Designing a minibinder against a fungal kinase-domain protein

The starting design is a 64-residue minibinder that lays two helices against a largely helical target, a fungal-type protein kinase domain-containing protein from Rhodofomes roseus (possibly just one domain of it). All structures and outcomes here are computed, and none has been checked by experiment.

Target sequence: MALDLLRQGKPPANLYRHDLESFLYLLAYVCAVWDPENKRFDRMHAWERETLIEIWANKHGFLMKREVYDEVFKHAHPSLKHLAEYESESSWISTLVGVFSLIEAHATTIMALQSVQSGSRRSPQAAAALEARIKKNEADRESEISYEMFMDILGASPDV

Starting design: MTEEQKELIAKFNKKVLKELPEDLVKILENASSNKDLKKVSKEIRKEFVDAIREYHRFYKEVLQ

Modelled complex:
Amino acid sequence: MALDLLRQGKPPANLYRHDLESFLYLLAYVCAVWDPENKRFDRMHAWERETLIEIWANKHGFLMKREVYDEVFKHAHPSLKHLAEYESESSWISTLVGVFSLIEAHATTIMALQSVQSGSRRSPQAAAALEARIKKNEADRESEISYEMFMDILGASPDV
Amino acid sequence: MTEEQKELIAKFNKKVLKELPEDLVKILENASSNKDLKKVSKEIRKEFVDAIREYHRFYKEVLQ
């Protein structure tokens, strides 16, 4: 489930990029918890918590913090670990994490700017500049990923 | 959540999440006994690509 849908408050409408984000988490899950002895997927305990805020925090850390990313793949099967090698051009998972971390960074920036916007009195020019920064981050956030970009990262044609 | 969004999620779940895990298990059973990392990656990539294309086709044909 995409981070926007796990966030506290009023959930946004489900967007196409939210489903693309879910494909990333499924790919990471497959690589992280495959159990070859029992021929099944183990539990991703960090992402199977009882509260949405715990799941959000763990997925946020996965996207934003290298140490959380490394912990997710700590016990990954050797045959799959190369898909998650950080800073590898052949790593689909780390490349996609880079894209979705940018989307989350925009969300963090928007929330911070909205907090400032709700605060102290300011000139009309300063208020307009603040609103313009929020709108730019919102637009940039939506442009960071597409079906075509996701398929390109996987090395596949977008043609259906 | 709109009824349209619920239908999109349900079709994603039915076709992609049910079939995709089953196909990945078959690939990964083979991978446990196979040191060819390029072959495993290619097979996993193909299954994800196929699933995402199916989702995109369905999204365009049903929801747009």

On the binder's first helix, Val16, Leu20, Val25 and Leu28 line a greasy stretch of the target that includes Phe23, Leu26, Trp34 and Phe41. On its second, Phe48 and Ile52 flank target Phe23, Arg45 and Arg53 hydrogen-bond to the target's backbone, and Tyr55, His56 and Tyr59 gather around target Tyr16. Each step changes binder residues in the baseline, the best design so far.

1. Would changing valine 16 to alanine, leucine 20 to glutamine, leucine 37 to phenylalanine and isoleucine 52 to alanine set the binder back? Yes, predicted binding worsens sharply, and no reliable pose emerges. Val16 and Ile52 cover target Phe23, and Leu20 covers target Leu26, so smaller or polar replacements probably strip away hydrophobic contact. The part played by Phe37 cannot be separated.

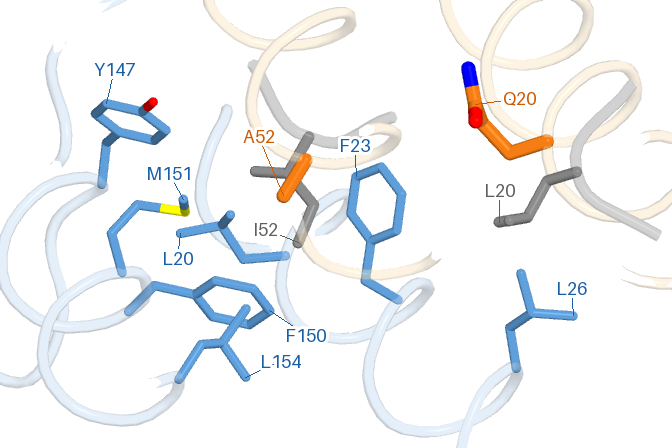
Isoleucine 52 to alanine and leucine 20 to glutamine near target Phe23, Leu26 and Phe150, with old side chains gray, new ones orange and target residues blue. Throughout, dashed lines are the polar contacts of just the one model drawn; the text counts only contacts that most of the models share.

2. Is binding preserved with proline 21 to tryptophan and isoleucine 44 to aspartate? No, it is predicted to fall steeply, with no dependable placement. Pro21 only grazes target Phe41, and Ile44 target Leu27 and Leu80. Such light contacts explain little, though added bulk or a charge beside leucines could be costly.

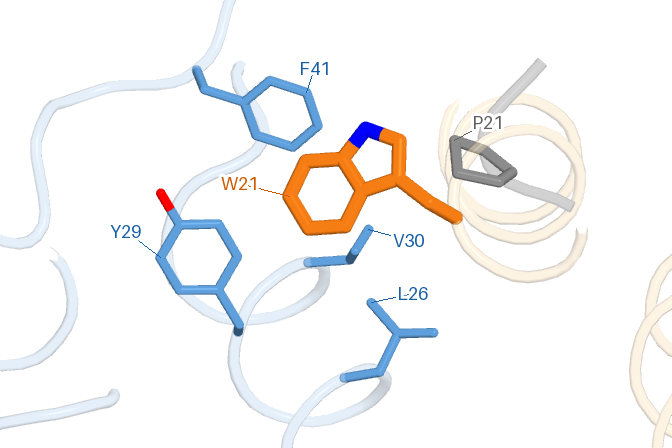
Proline 21 to tryptophan near target Leu26, Tyr29 and Phe41.

3. What do arginine 45 to histidine and arginine 53 to tyrosine do to affinity? They reduce it in the prediction, and the pose becomes uncertain. In the baseline, Arg45 hydrogen-bonds to the target backbone at Leu154 and Gly155, and Arg53 at Ser157 and Asp159. The rings probably cannot match arginine's flexible reach and multiple donors.

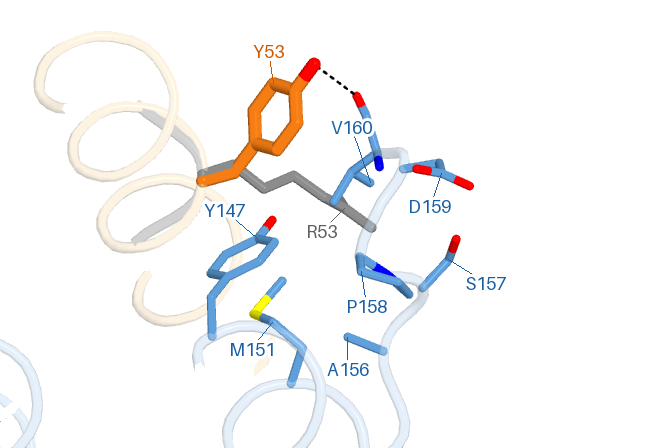
Arginine 53 to tyrosine near target Met151, Ser157 and Asp159.

4. Would glutamate 29 to arginine and phenylalanine 48 to asparagine be a move backward? Yes, modelled binding is much worse, and the binder has no convincing position. Glu29 merely brushes target Trp34 and Lys39, whereas Phe48 nestles among target Phe23, Leu26 and Leu27. Losing that ring is the likelier cause, though the charge reversal may contribute.

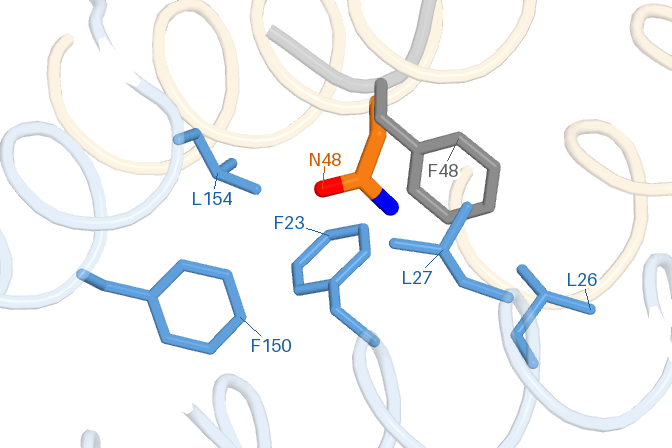
Phenylalanine 48 to asparagine near target Phe23, Leu26 and Leu27.

5. Does binding hold up with leucine 28 to tryptophan and alanine 31 to isoleucine? No, it is predicted to weaken. Trp28 keeps target Trp34 and Phe41 but trades Leu80 for Val30, while loop position 31 makes no lasting contact either way. The binder shifts, perhaps to fit the larger ring, and its Arg53 loses the bond to target Asp159.

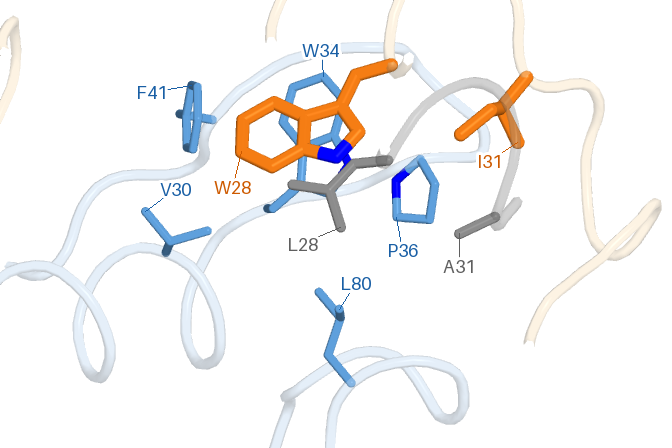
Leucine 28 to tryptophan and alanine 31 to isoleucine near target Val30, Trp34 and Phe41.

6. How does affinity respond to isoleucine 52 to tyrosine and tyrosine 55 to leucine? Predicted affinity drops greatly, and no trustworthy pose remains. Ile52 sits among target Phe23, Tyr147, Phe150 and Met151, where tyrosine may be too large. Leucine at 55 also lacks a side-chain donor to replace Tyr55's hydrogen bond to target Asp19.

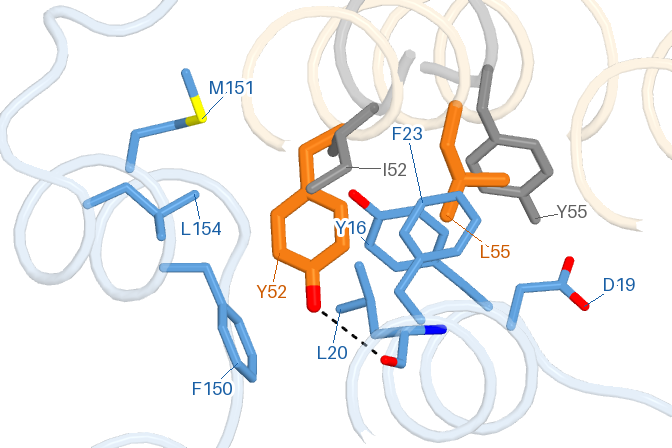
Isoleucine 52 to tyrosine and tyrosine 55 to leucine near target Asp19, Phe23 and Phe150.

7. Would alanine 51 to leucine and arginine 57 to phenylalanine cost the binder anything? Yes, computed binding worsens. Leu51 presses on target Phe23 more firmly than alanine does, but Phe57 gives up a faint touch on target Val160. The pose moves and binder Arg53 again loses target Asp159, suggesting that extra packing can come at a price elsewhere.

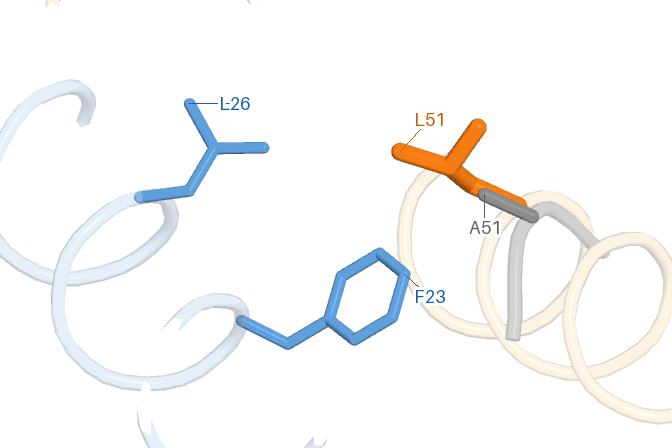
Alanine 51 to leucine near target Phe23 and Leu26.

8. Is binding preserved with lysine 6 to isoleucine and leucine 24 to phenylalanine? Preserved and greatly improved, by prediction, so both changes enter the baseline. Leu24 only skims target Val30 and Phe41, whereas Phe24 rests against Leu26 and Val30, plausibly filling spare hydrophobic space. Position 6 has no stable contact before or after, making Phe24 the likelier contributor, though neither is tested alone.

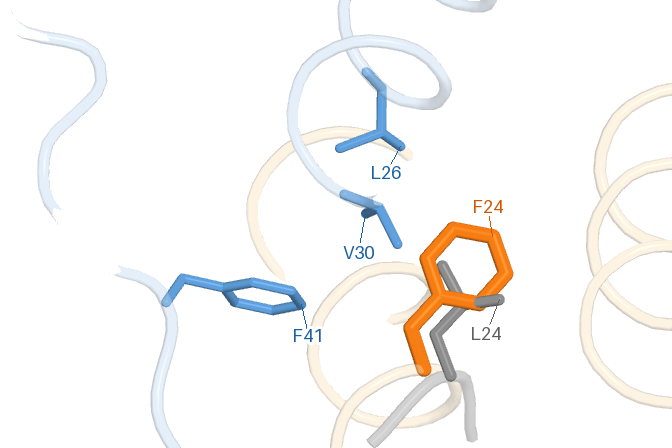
Leucine 24 to phenylalanine near target Leu26, Val30 and Phe41.

9. What happens to affinity with leucine 28 to isoleucine, glutamate 29 to tyrosine, phenylalanine 48 to isoleucine and histidine 56 to phenylalanine? It is predicted to plunge, leaving the pose unresolved. Phe48 now touches target Phe23, Leu27, Trp92, Phe150 and Leu154, a space isoleucine may underfill. His56's side-chain hydrogen bonding is unavailable to phenylalanine, and the other changes may disturb packing around target Trp34.

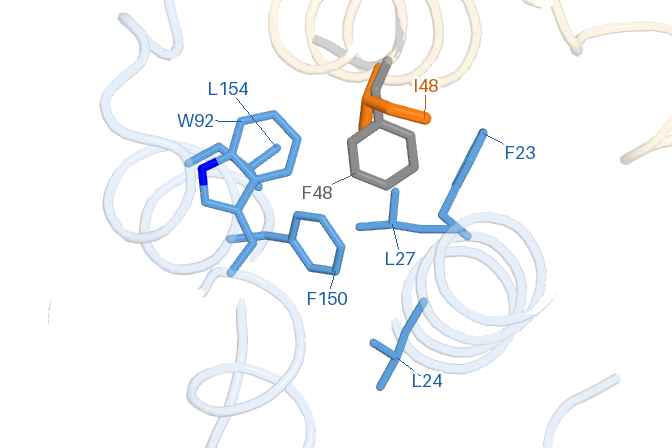
Phenylalanine 48 to isoleucine near target Phe23, Leu27 and Phe150.

10. Would serine 41 to arginine and arginine 57 to tyrosine set the design back? No, they are a predicted move forward, and both are kept. Ser41 hydrogen-bonds to target His82, but the longer Arg41 lies along His82, Leu83 and Trp92 and bonds to the backbone of Ser90. Tyr57, like the arginine it replaces, touches target Val160. The added reach at 41 seems the stronger explanation.

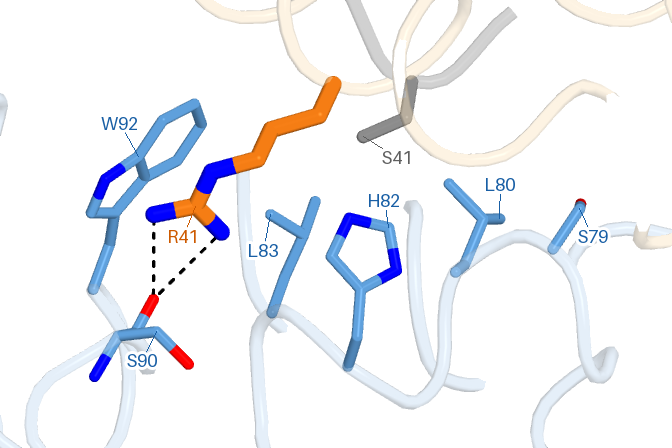
Serine 41 to arginine near target His82, Leu83, Ser90 and Trp92.

11. Does binding survive phenylalanine 24 to leucine and phenylalanine 48 to alanine? No, it is predicted to be far weaker, with no settled pose. Position 24 loses the ring that meets target Val30, and alanine at 48 probably leaves a cavity among target Phe23, Leu27, Phe150 and Leu154. The starting design docks with Leu24, which points toward Ala48 as the bigger problem.

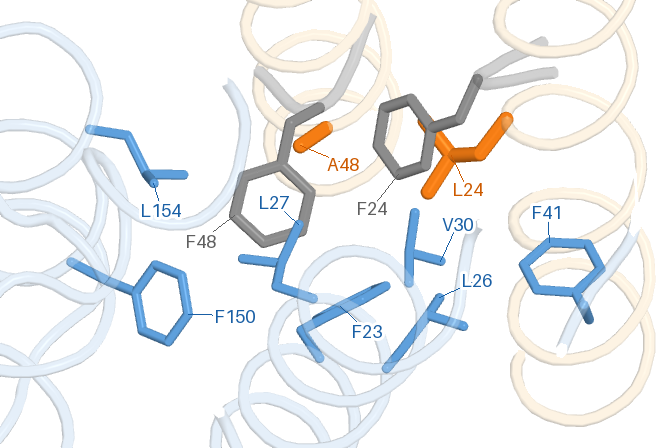
Phenylalanine 48 to alanine and phenylalanine 24 to leucine near target Phe23, Leu27 and Val30.

12. What do proline 21 to lysine, valine 49 to serine, tyrosine 55 to asparagine and histidine 56 to tryptophan do to affinity? They raise predicted affinity, and all join the baseline. Lys21 adds target Tyr29 to the proline's contacts, while Ser49 keeps target Met151 but gives up Leu154 and Ala156. Asn55 retains the hydrogen bond to target Asp19 and adds one to Tyr16. Trp56 lies against target Tyr16 and Tyr147, bonding to Tyr16 through its own backbone. A better fit around that tyrosine may explain the gain, but no change is isolated.

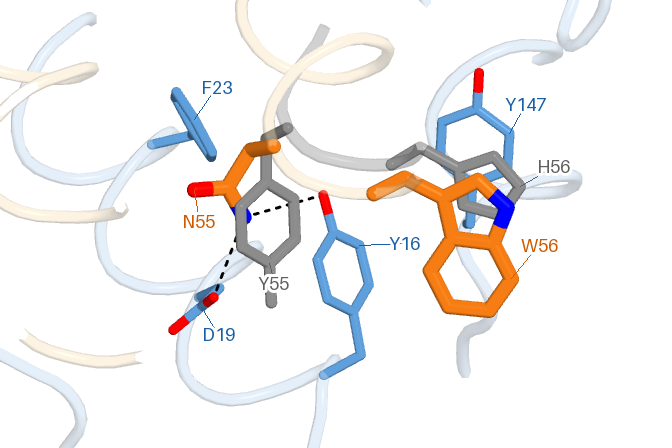
Tyrosine 55 to asparagine and histidine 56 to tryptophan near target Tyr16, Asp19 and Tyr147.

13. Would leucine 20 to phenylalanine, leucine 28 to isoleucine, phenylalanine 48 to glutamate and tyrosine 57 to phenylalanine be a setback? Yes, a large one for predicted binding. Glu48 loses target Phe23 and Phe150 and puts a charge among leucines, which is probably costly. Phe20 also loses target Phe23, and Ile28 trades target Phe41 for Val30. Phe57, lacking a hydroxyl, drops the bond Tyr57 now makes to the backbone of target Pro158.

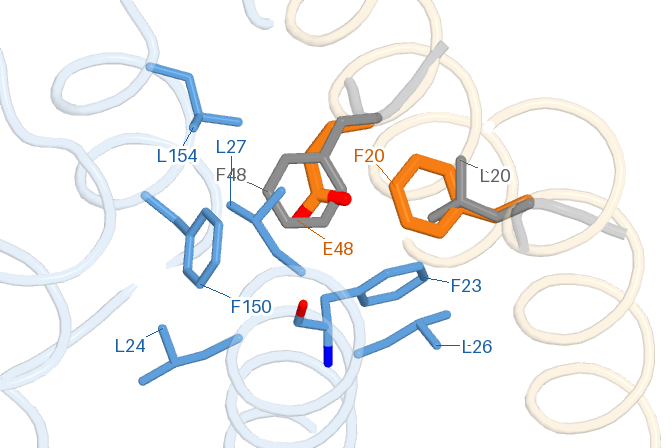
Phenylalanine 48 to glutamate and leucine 20 to phenylalanine near target Phe23, Leu26 and Phe150.

14. Is binding maintained with valine 25 to leucine, leucine 37 to phenylalanine, tyrosine 57 to glutamate and tyrosine 59 to histidine? No, modelled binding is reduced. Leu25 leaves target Trp34 and Phe41, and Glu57 leaves target Pro158. His59 still touches target Tyr16 but loses the bond to its backbone and the contact with Leu15. Phe37 stays beside target Ser79, so the other losses seem more telling.

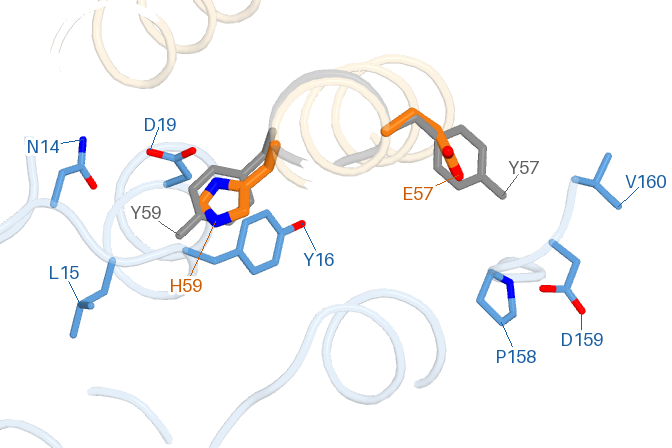
Tyrosine 59 to histidine and tyrosine 57 to glutamate near target Leu15, Tyr16 and Pro158.

15. Where do valine 25 to alanine and leucine 37 to valine leave affinity? About where it is, by prediction, so the baseline stands. Ala25 keeps target Phe41 and loses Trp34, which binder Glu29 picks up. Val37 touches target His82 in place of Ser79. Both positions appear to tolerate smaller side chains.

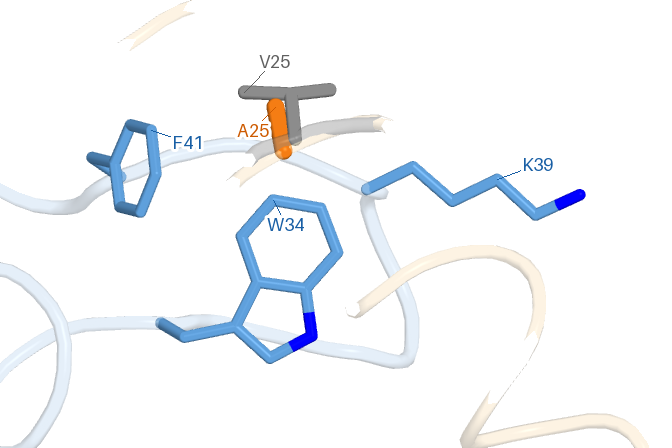
Valine 25 to alanine near target Trp34, Lys39 and Phe41.

16. Would lysine 21 to glutamine and phenylalanine 48 to tyrosine be a move backward? No, predicted binding more or less stands still, and neither is adopted. Gln21 keeps target Leu26 and Phe41 but loses Tyr29. Tyr48 retains the phenylalanine's contacts and adds hydrogen bonds to the target backbone at Phe23 and Leu24. Set beside the other replacements at 48, this suggests the aromatic ring is what counts.

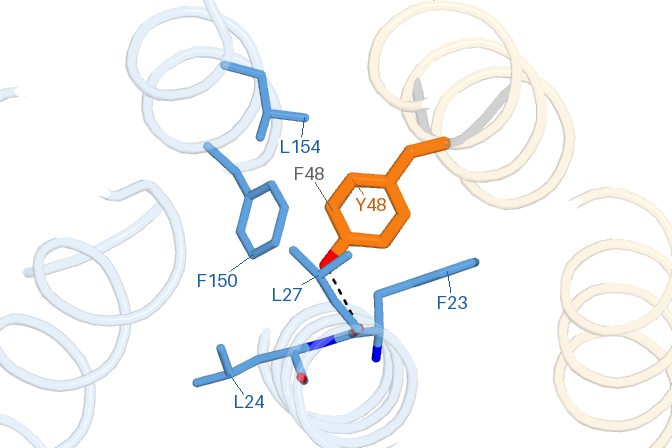
Phenylalanine 48 to tyrosine near target Phe23, Leu24 and Phe150.

17. Is binding preserved with leucine 17 to glutamine and isoleucine 52 to alanine? No, it is predicted to fall a long way. Gln17 gains a hydrogen bond to target Ser22 but loses Leu26. Ala52 keeps its backbone bond to target Tyr16 and its contact with Phe150, but no longer reaches Phe23, Tyr147 or Met151. The new polar bond apparently cannot repay the lost hydrophobic packing.

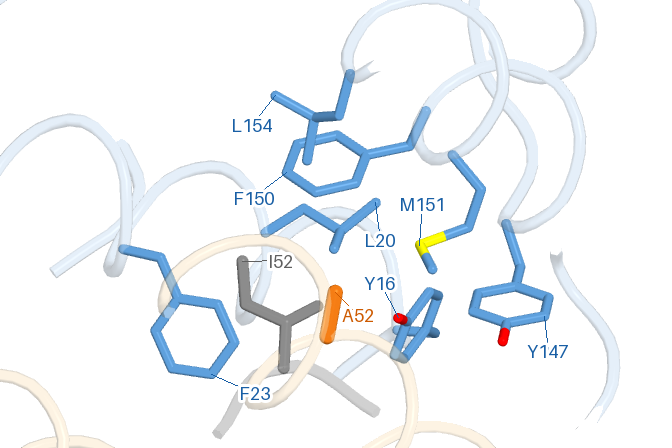
Isoleucine 52 to alanine near target Phe23, Tyr147, Phe150 and Met151.

18. What do valine 25 to alanine and arginine 41 to lysine do to affinity? They leave predicted affinity essentially alone, and the baseline is unchanged. Ala25 again cedes target Trp34 to binder Glu29. Lys41 matches arginine's contacts with target Leu83 and Trp92 and its bond to the Ser90 backbone, suggesting that either long, positive side chain serves.

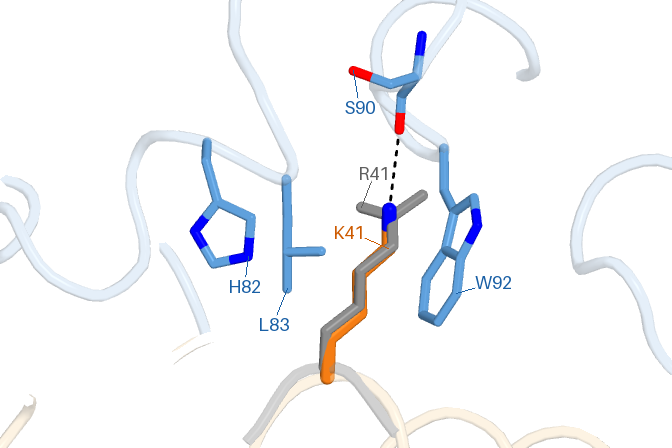
Arginine 41 to lysine near target Leu83, Ser90 and Trp92.

The best design overall comes from step 12 and carries the changes of steps 8, 10 and 12. Its interface is modelled with confidence, and its predicted binding is far better than the starting design's.

Final design: MTEEQIELIAKFNKKVLKELKEDFVKILENASSNKDLKKVRKEIRKEFSDAIRENWYFYKEVLQ

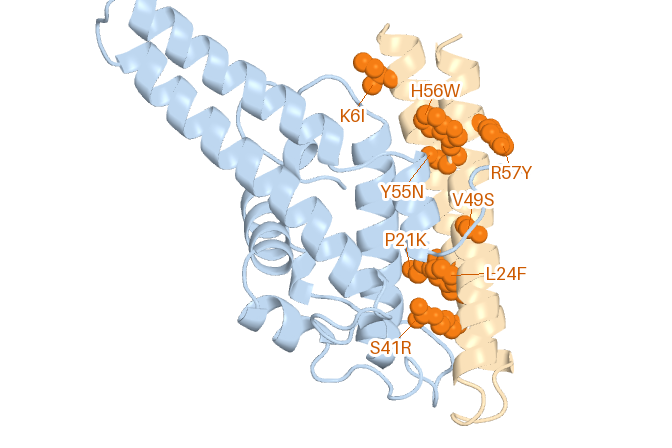
The whole final complex, with the target pale blue, the binder pale orange and side chains that differ from the start as orange spheres.

The predictions favor a hydrophobic core around target Phe23, Leu26, Leu27 and Phe150. On the binder, that means phenylalanine or tyrosine at 48, isoleucine at 52, aliphatic residues at 16, 17 and 20, leucine at 28, and phenylalanine at 24 reaching target Val30.

Around this core, they favor binder side chains that combine packing with hydrogen bonding: arginine or lysine at 41, arginines at 45 and 53, and tyrosine at 57, all reaching the target's backbone. Asn55, Trp56 and Tyr59 of the binder suit the patch around target Tyr16 and Asp19. Binder positions 21, 25 and 37 allow some variation.

The predictions disfavor small or charged residues in the core, a nonaromatic residue at 48, either alanine or tyrosine at 52, and added bulk at 28 or 51 that may shift the pose. Because every step combines changes, these preferences for individual positions remain inferences.